Engineering a minibinder against YunG

The site on the bacterial protein YunG poses a problem of mixed chemistry. Leucine, tyrosine, phenylalanine and methionine lie among arginines, hydroxyl groups and exposed backbone, so a binder must cover nonpolar surface while replacing the hydrogen bonds that polar groups lose when water is displaced. All structures and changes in binding described here were predictions, not measurements.

Target sequence: MTTGCPSLTGLYHKLREAWSVETGGKWRPDNPAAGQCSVTALVVQAQLGGEILKTDVNGAWHFYNQVDGRRVDFTMSQFDSPIGYDDQPSNRQEALDDTSMKQYELLLGRIRSG

Starting 74-residue minibinder: MTFEEREARIISYFDLFYTGEITDEQADEMFEFFDNAPEELRKKYPDEYAEFKRQIAIRRAAAAAAALGLKLFN

Modelled complex:
């Protein structure tokens, strides 16, 4: 029964391997989560369900997830200091506006093939 | 404890970390548990553990600075 539920650690592992400059242009080997927050929020919602959330970080939106009532932020590692989480409601369209359908389909396809 | 039981515990600490629910006590438990795990298991999650350690250190430094009232510019 438990093997049918995606784990957060398993998904994070796949995400780290799938992130690239093609899924987010700020990607670097020493900061692979850079520029990946919106595309990742879309993929996490597709894989685990739940809602997309946002918070302001230095004047720009940072996107993340709520899964089973709990906050999940796989891209917090891009930041060098703790950030605040306002848990503001967002949606797929807002996250897509911060990335592209092509980048989303690329990341999703890598997660599903890996 | 079996390899699978050890792995499940490591994953539970990571999952607490990804949700932001991990306490400093739990982080210390994870440091000891992971560092004493079999090499085969440690090699499965090297980037995850490195990031875990980095982020806990960042969090603790920020908390320590706040608690001590550090005056960086006065």
């Amino acid at each position: 029964m438990t093997t049918g539920c995606p784990s957060l650690t398993g998904l994070y592992h796949k995400l780290r391997e799938a992130w690239s400059v093609e899924t987010g242009g700020k990607w670097r080997p020493d900061n692979p989560a850079a520029g990946q927050c919106s595309v990742t929020a879309l993929v996490v919602q597709a894989q685990l369900g739940g809602e997309i959330l946002k918070t302001d970080v230095n004047g720009a939106w940072h996107f993340y997830n709520q899964v089973d009532g709990r906050r999940v932020d796989f891209t917090m590692s891009q930041f060098d200091s703790p950030i605040g989480y306002d848990d503001q409601p967002s949606n797929r369209q807002e996250a897509l506006d911060d990335t592209s359908m092509k980048q989303y389909e690329l990341l999703l396809g890598r997660i599903r093939s890996g | 404890m079996t390899f699978e039981e050890r792995e499940a515990r490591i994953i539970s600490y990571f999952d607490l970390f990804y949700t932001g629910e991990i306490t400093d006590e739990q982080a210390d438990e994870m440091f000891e548990f992971f560092d004493n795990a079999p090499e085969e298991l440690r090699k499965k999650y090297p980037d995850e553990y490195a990031e875990f350690k980095r982020q806990i250190a960042i969090r603790r430094a920020a908390a320590a600075a706040a608690a001590l009232g550090l005056k960086l510019f006065n």

The binder met the target mainly through helices 1 and 4. Each variant added mutations to the best design so far.

1. I11K+F14I+Y45L altered two helix 1 residues and a loop tyrosine, all resting against target T9. The variant was a far poorer predicted binder than the starting design. No reliable complex emerged; the nonpolar cover around T9 may have been disrupted, but no single mutation could be blamed.

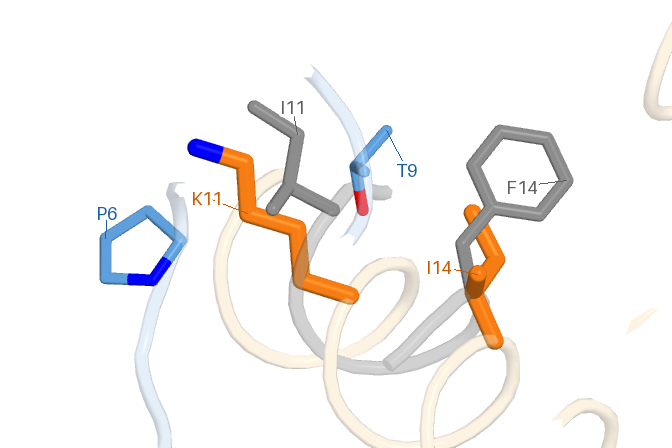
I11K and F14I beside target P6 and T9, with old side chains gray, new ones orange and target residues blue. Here and below, any dashes link polar atoms that lie close in one sampled model; some don't hold up in repeat predictions, and the text doesn't count them.

2. D47R+Q55M+L72P changed helix 4, where D47 touched target R16, Q55 touched target S77, and L72 had no lasting contact. It scored about level with the starting design and was set aside. M55 reached target M76 as well as S77, and binder E51 bonded to target Y12 and R16. Repulsion between R47 and target R16, or packing lost elsewhere, may have offset these gains.

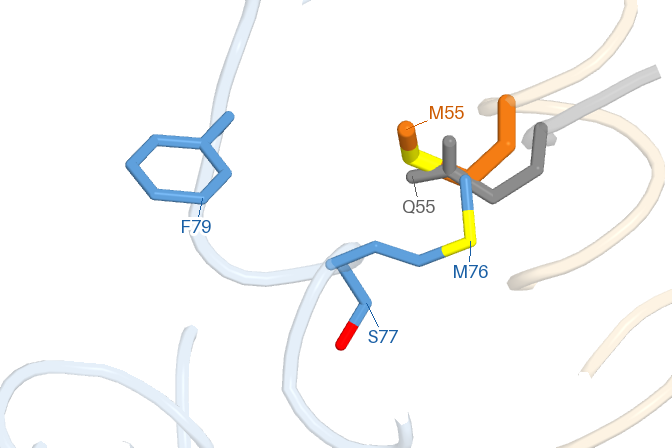
Q55M with target M76, S77 and F79.

3. T19Q+R54E+I58V replaced a helix 1 threonine lying against target R70 and two helix 4 residues: R54, hydrogen-bonded to the target S77 backbone, and I58, against target D80, S81 and P82. The combination was expected to reduce affinity. The binder could not be placed with confidence, leaving the cause unresolved.

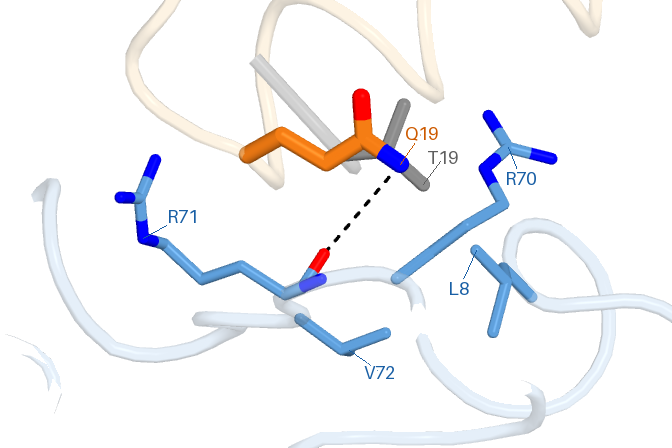
T19Q with target L8, R70, R71 and V72.

4. F14E+D15E+A62V involved F14 against target T9, A62 against target P82, and D15, which touched target L8 and hydrogen-bonded to both the side chain and backbone of T9. The variant scored far below the starting design. It gave no dependable pose, perhaps because a charge replaced a packing ring or the longer acid misplaced those bonds.

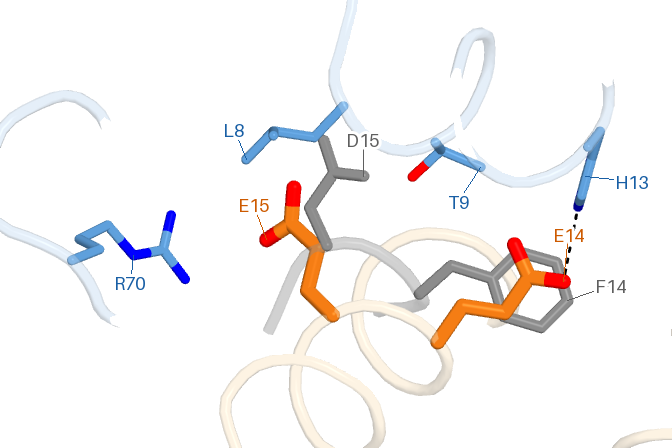
D15E and F14E with target L8, T9, H13 and R70.

5. R54Y alone removed the arginine that bonded to the target S77 backbone. The result was a poorer predicted binder. Y54 found no steady partner, suggesting that a rigid phenol could not reach the backbone as the flexible arginine had.

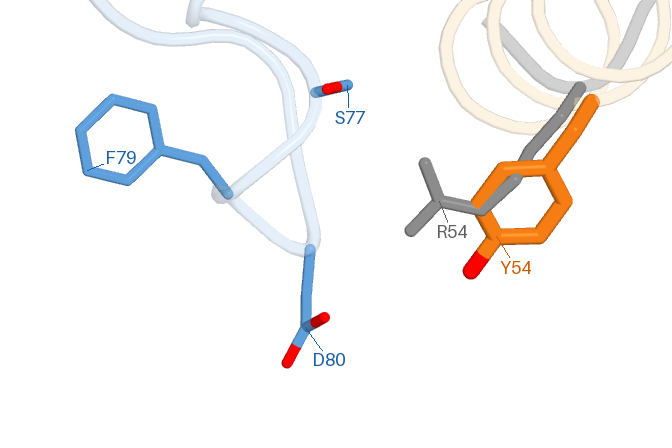
R54Y with target S77, F79 and D80.

6. Y18L exchanged the helix 1 tyrosine nestled among target L8, T9, Y12 and F74. It was expected to enhance affinity greatly and became the best design so far. Leucine kept the contacts with L8, Y12 and F74 but gave up T9. The smaller side chain probably fitted this nonpolar patch better, with no hydroxyl to strip of water.

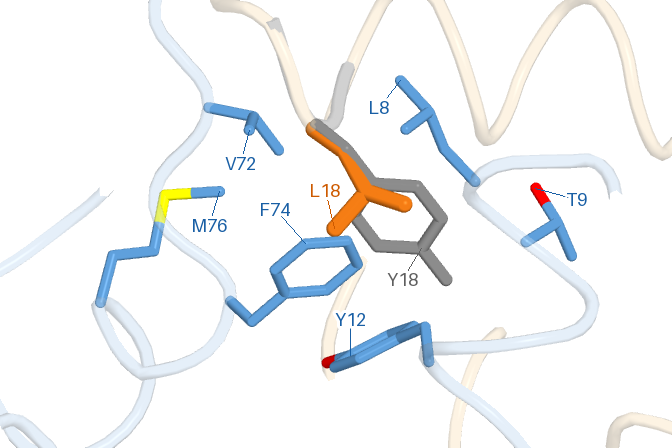
Y18L with target L8, T9, Y12, V72, F74 and M76.

7. F17H+D47K+Q55M changed F17, on helix 1 against target M76, along with D47, now only grazing target R16, and Q55, brushing target M76, S77 and F79. The variant scored above the Y18L design, and all three mutations were carried forward. H17 stayed on M76, K47 still grazed R16, and M55 settled against M76 and S77. Binder E51 also bonded to target Y12 and R16. These contacts plausibly helped, although similar ones had brought no net gain in variant 2.

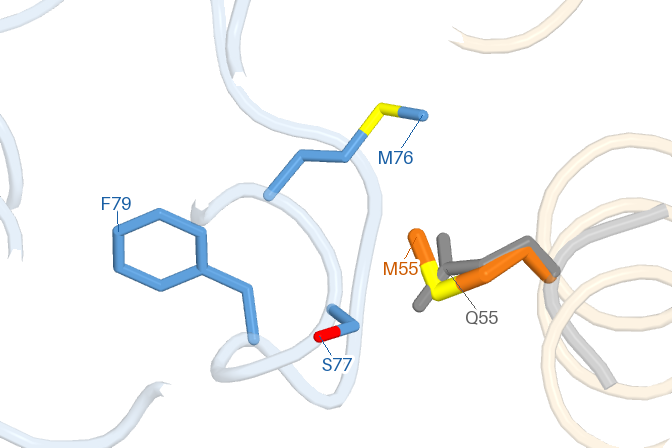
Q55M beside target M76, S77 and F79.

8. E32K+K43E+K44F altered helices 2 and 3; of these residues, only K44 even skimmed the target, at H13. Predicted affinity was about unchanged, and the variant was not kept. The new side chains likewise stayed at or beyond the edge of the interface.

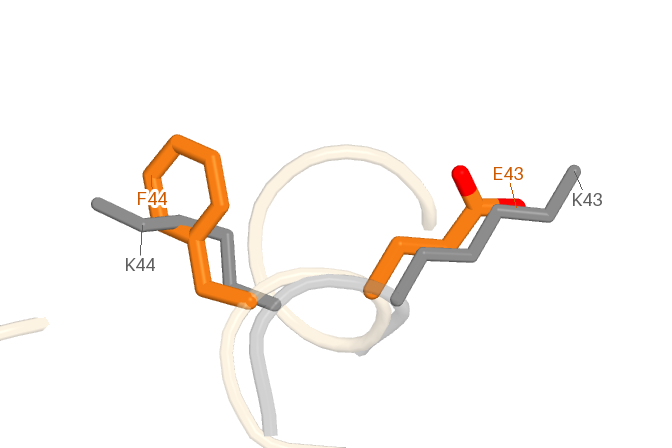
K44F and K43E, with no target residue near enough to draw.

9. K44F by itself replaced the lysine that skimmed target H13. It scored about the same as the best design so far and was also left behind. The ring hardly met H13 and presumably buried little surface.

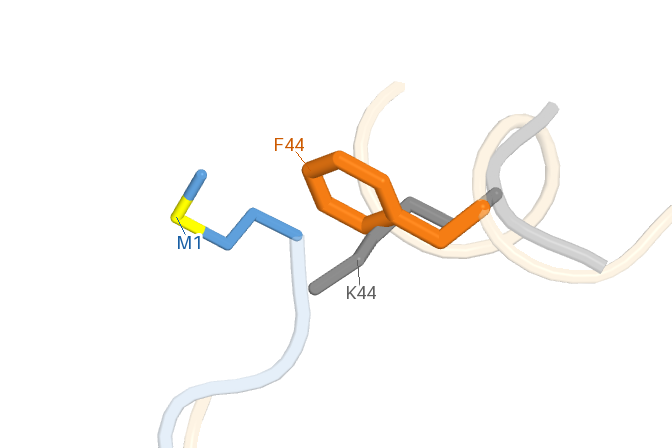
K44F with target M1.

10. R6K swapped a helix 1 arginine that had no regular target contact. Expected affinity stayed about level, so R6 remained. Lysine preserved the charge and was equally uninvolved.

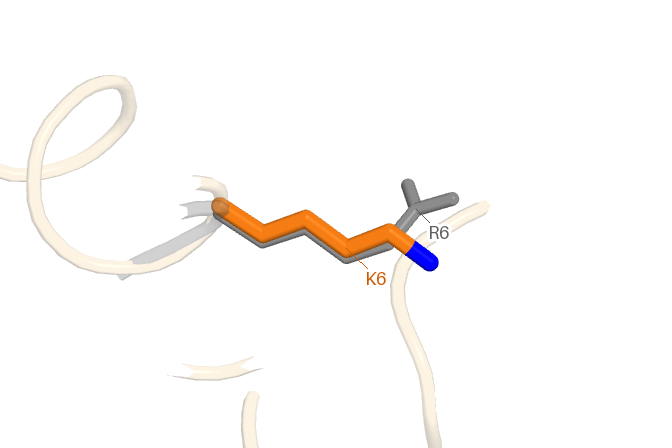
R6K, with no target residue near enough to draw.

11. L18Y+R60I restored tyrosine where L18 touched target L8, Y12 and F74 and shared a backbone hydrogen bond with target D73; R60, on helix 4, had no stable contact. This was a far poorer predicted binder. No trustworthy pose was found. The loss agreed with the preference for leucine in variant 6, although R60I could have contributed.

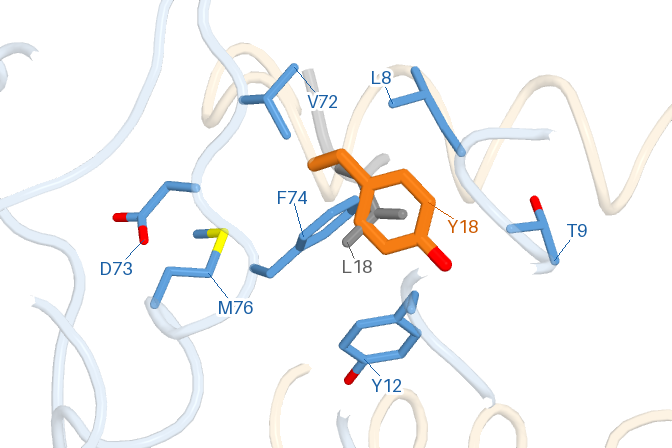
L18Y among target residues including L8, Y12, D73 and F74.

12. E39K reversed the charge of a helix 3 residue with no steady target contact. It scored far below the best design so far. K39 also lacked a partner, yet binder E21 switched from target R70 to R71, and binder E51 lost its salt bridge to target R16. Direct contacts did not explain the result; an effect on binder structure or overall charge was possible.

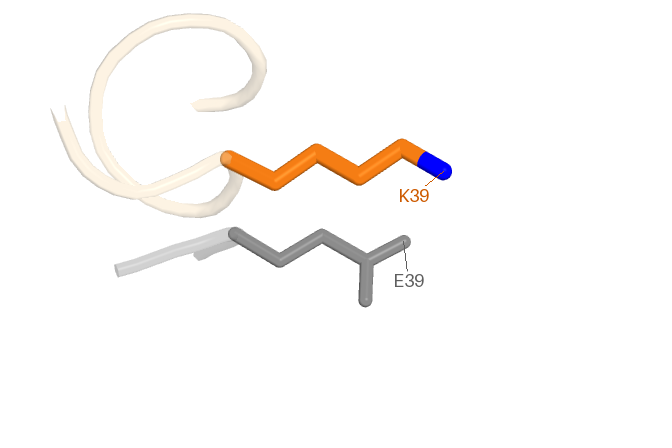
E39K, with no target residue near enough to draw.

13. D15Q replaced the aspartate that touched target L8 and hydrogen-bonded to target T9. It was expected to reduce affinity sharply. The binder shifted: Q15 bonded to the target backbone at L8, G10, L11 and Y12, while binder I11 and F14 left T9 and binder H17 left target M76. The short carboxylate apparently held helix 1 in register, and the new bonds were no substitute.

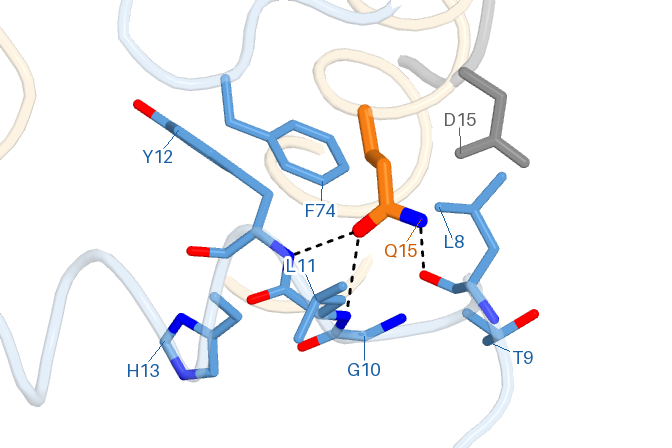
D15Q with target L8 through H13 and F74.

14. F14K+G20D put charges in place of the ring against target T9 and a loop glycine in faint contact with target R71. The variant was a far poorer predicted binder. Its placement was uncertain. Lost aromatic packing would fit variants 1 and 4, but the loop may also have needed glycine's flexibility.

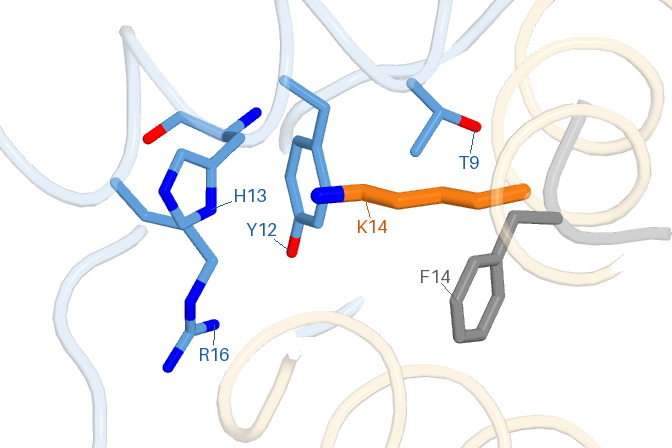
F14K, laid onto the earlier design's pose, with target T9, Y12, H13 and R16.

15. E21Q+I58V neutralized the loop glutamate paired with target R70 and shortened the isoleucine on target D80, S81 and P82. It scored far below the best design so far. The salt bridge vanished, V58 no longer reached D80, and binder A62 left P82. Either the lost charge pair or the reduced packing could have been responsible.

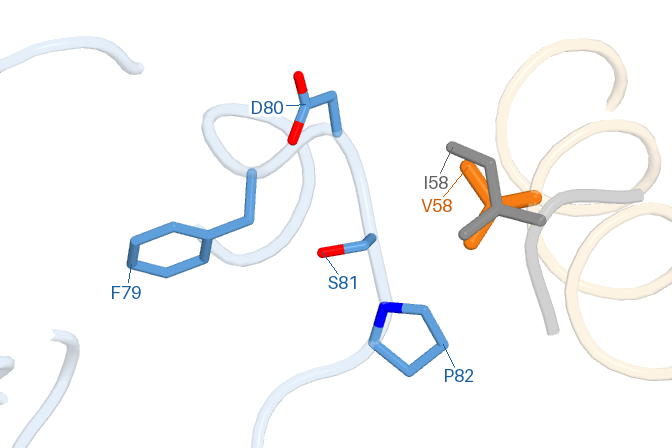
I58V with target F79, D80, S81 and P82.

16. D35N+E51D changed a helix 2 residue outside the interface and the helix 4 glutamate that hydrogen-bonded to target Y12 and S77 and paired with target R16. The variant was a better predicted binder, and both mutations were kept. D51 held Y12 and R16 but released S77, while binder K47 gained a salt bridge to target E17 despite lying close to the like-charged R16. The shorter acid may have allowed a better charge network, though its effect was not separated from that of D35N.

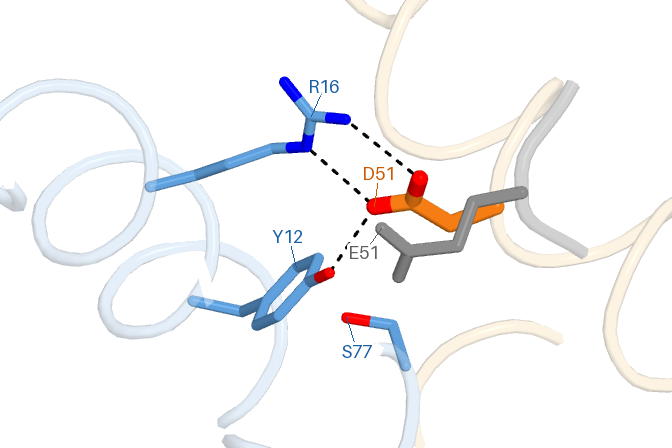
E51D with target Y12, R16 and S77.

17. D28A+K47H removed a helix 2 acid with no lasting target contact and the lysine that lay against target R16 and paired with E17. The pair was expected to reduce affinity greatly. H47 touched both residues but made only a hydrogen bond to E17, and binder M55 and A62 lost their packing. Losing the salt bridge may have loosened helix 4, although D28A could have acted indirectly.

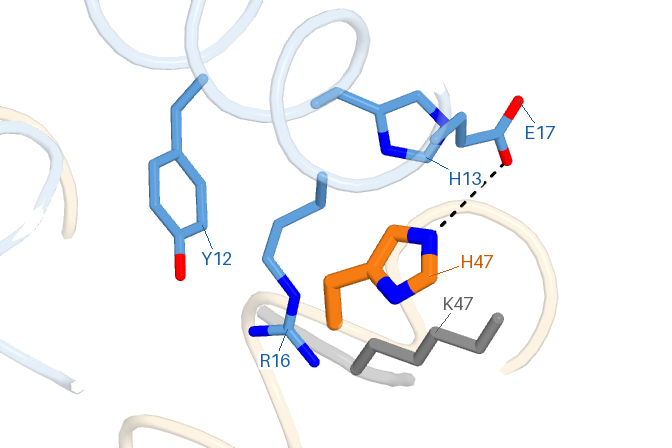
K47H with target Y12, H13, R16 and E17.

The best design overall was variant 16, a far better predicted binder than the start, carrying F17H+Y18L+D35N+D47K+E51D+Q55M.

Final sequence: MTFEEREARIISYFDLHLTGEITDEQADEMFEFFNNAPEELRKKYPKEYADFKRMIAIRRAAAAAAALGLKLFN

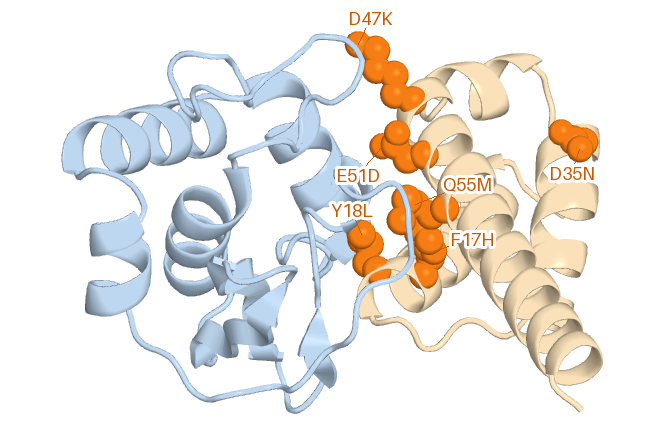
The final complex, with the target pale blue, the binder pale orange and side chains that differ from the start as orange spheres.

On binder helix 1, the predictions favored aspartate at 15 to hydrogen-bond with target T9, and leucine at 18 against target L8 and Y12. On helix 4, they favored arginine at 54 to reach the backbone of target S77 and F79. Single mutations supported all three choices.

Less direct evidence favored nonpolar I11 and F14 around target T9, an acid at 21 near target R70, lysine at 47 for target E17, and a short acid at 51 for target Y12 and R16. Methionine at 55 covered target M76 and S77, and isoleucine at 58 covered the target loop from D80 to P82. The predictions disfavored tyrosine at 18 or 54, longer side chains at 15, and every tested combination that removed F14. They also disfavored lysine at 39, a caution against assuming that a position outside the interface is free to change.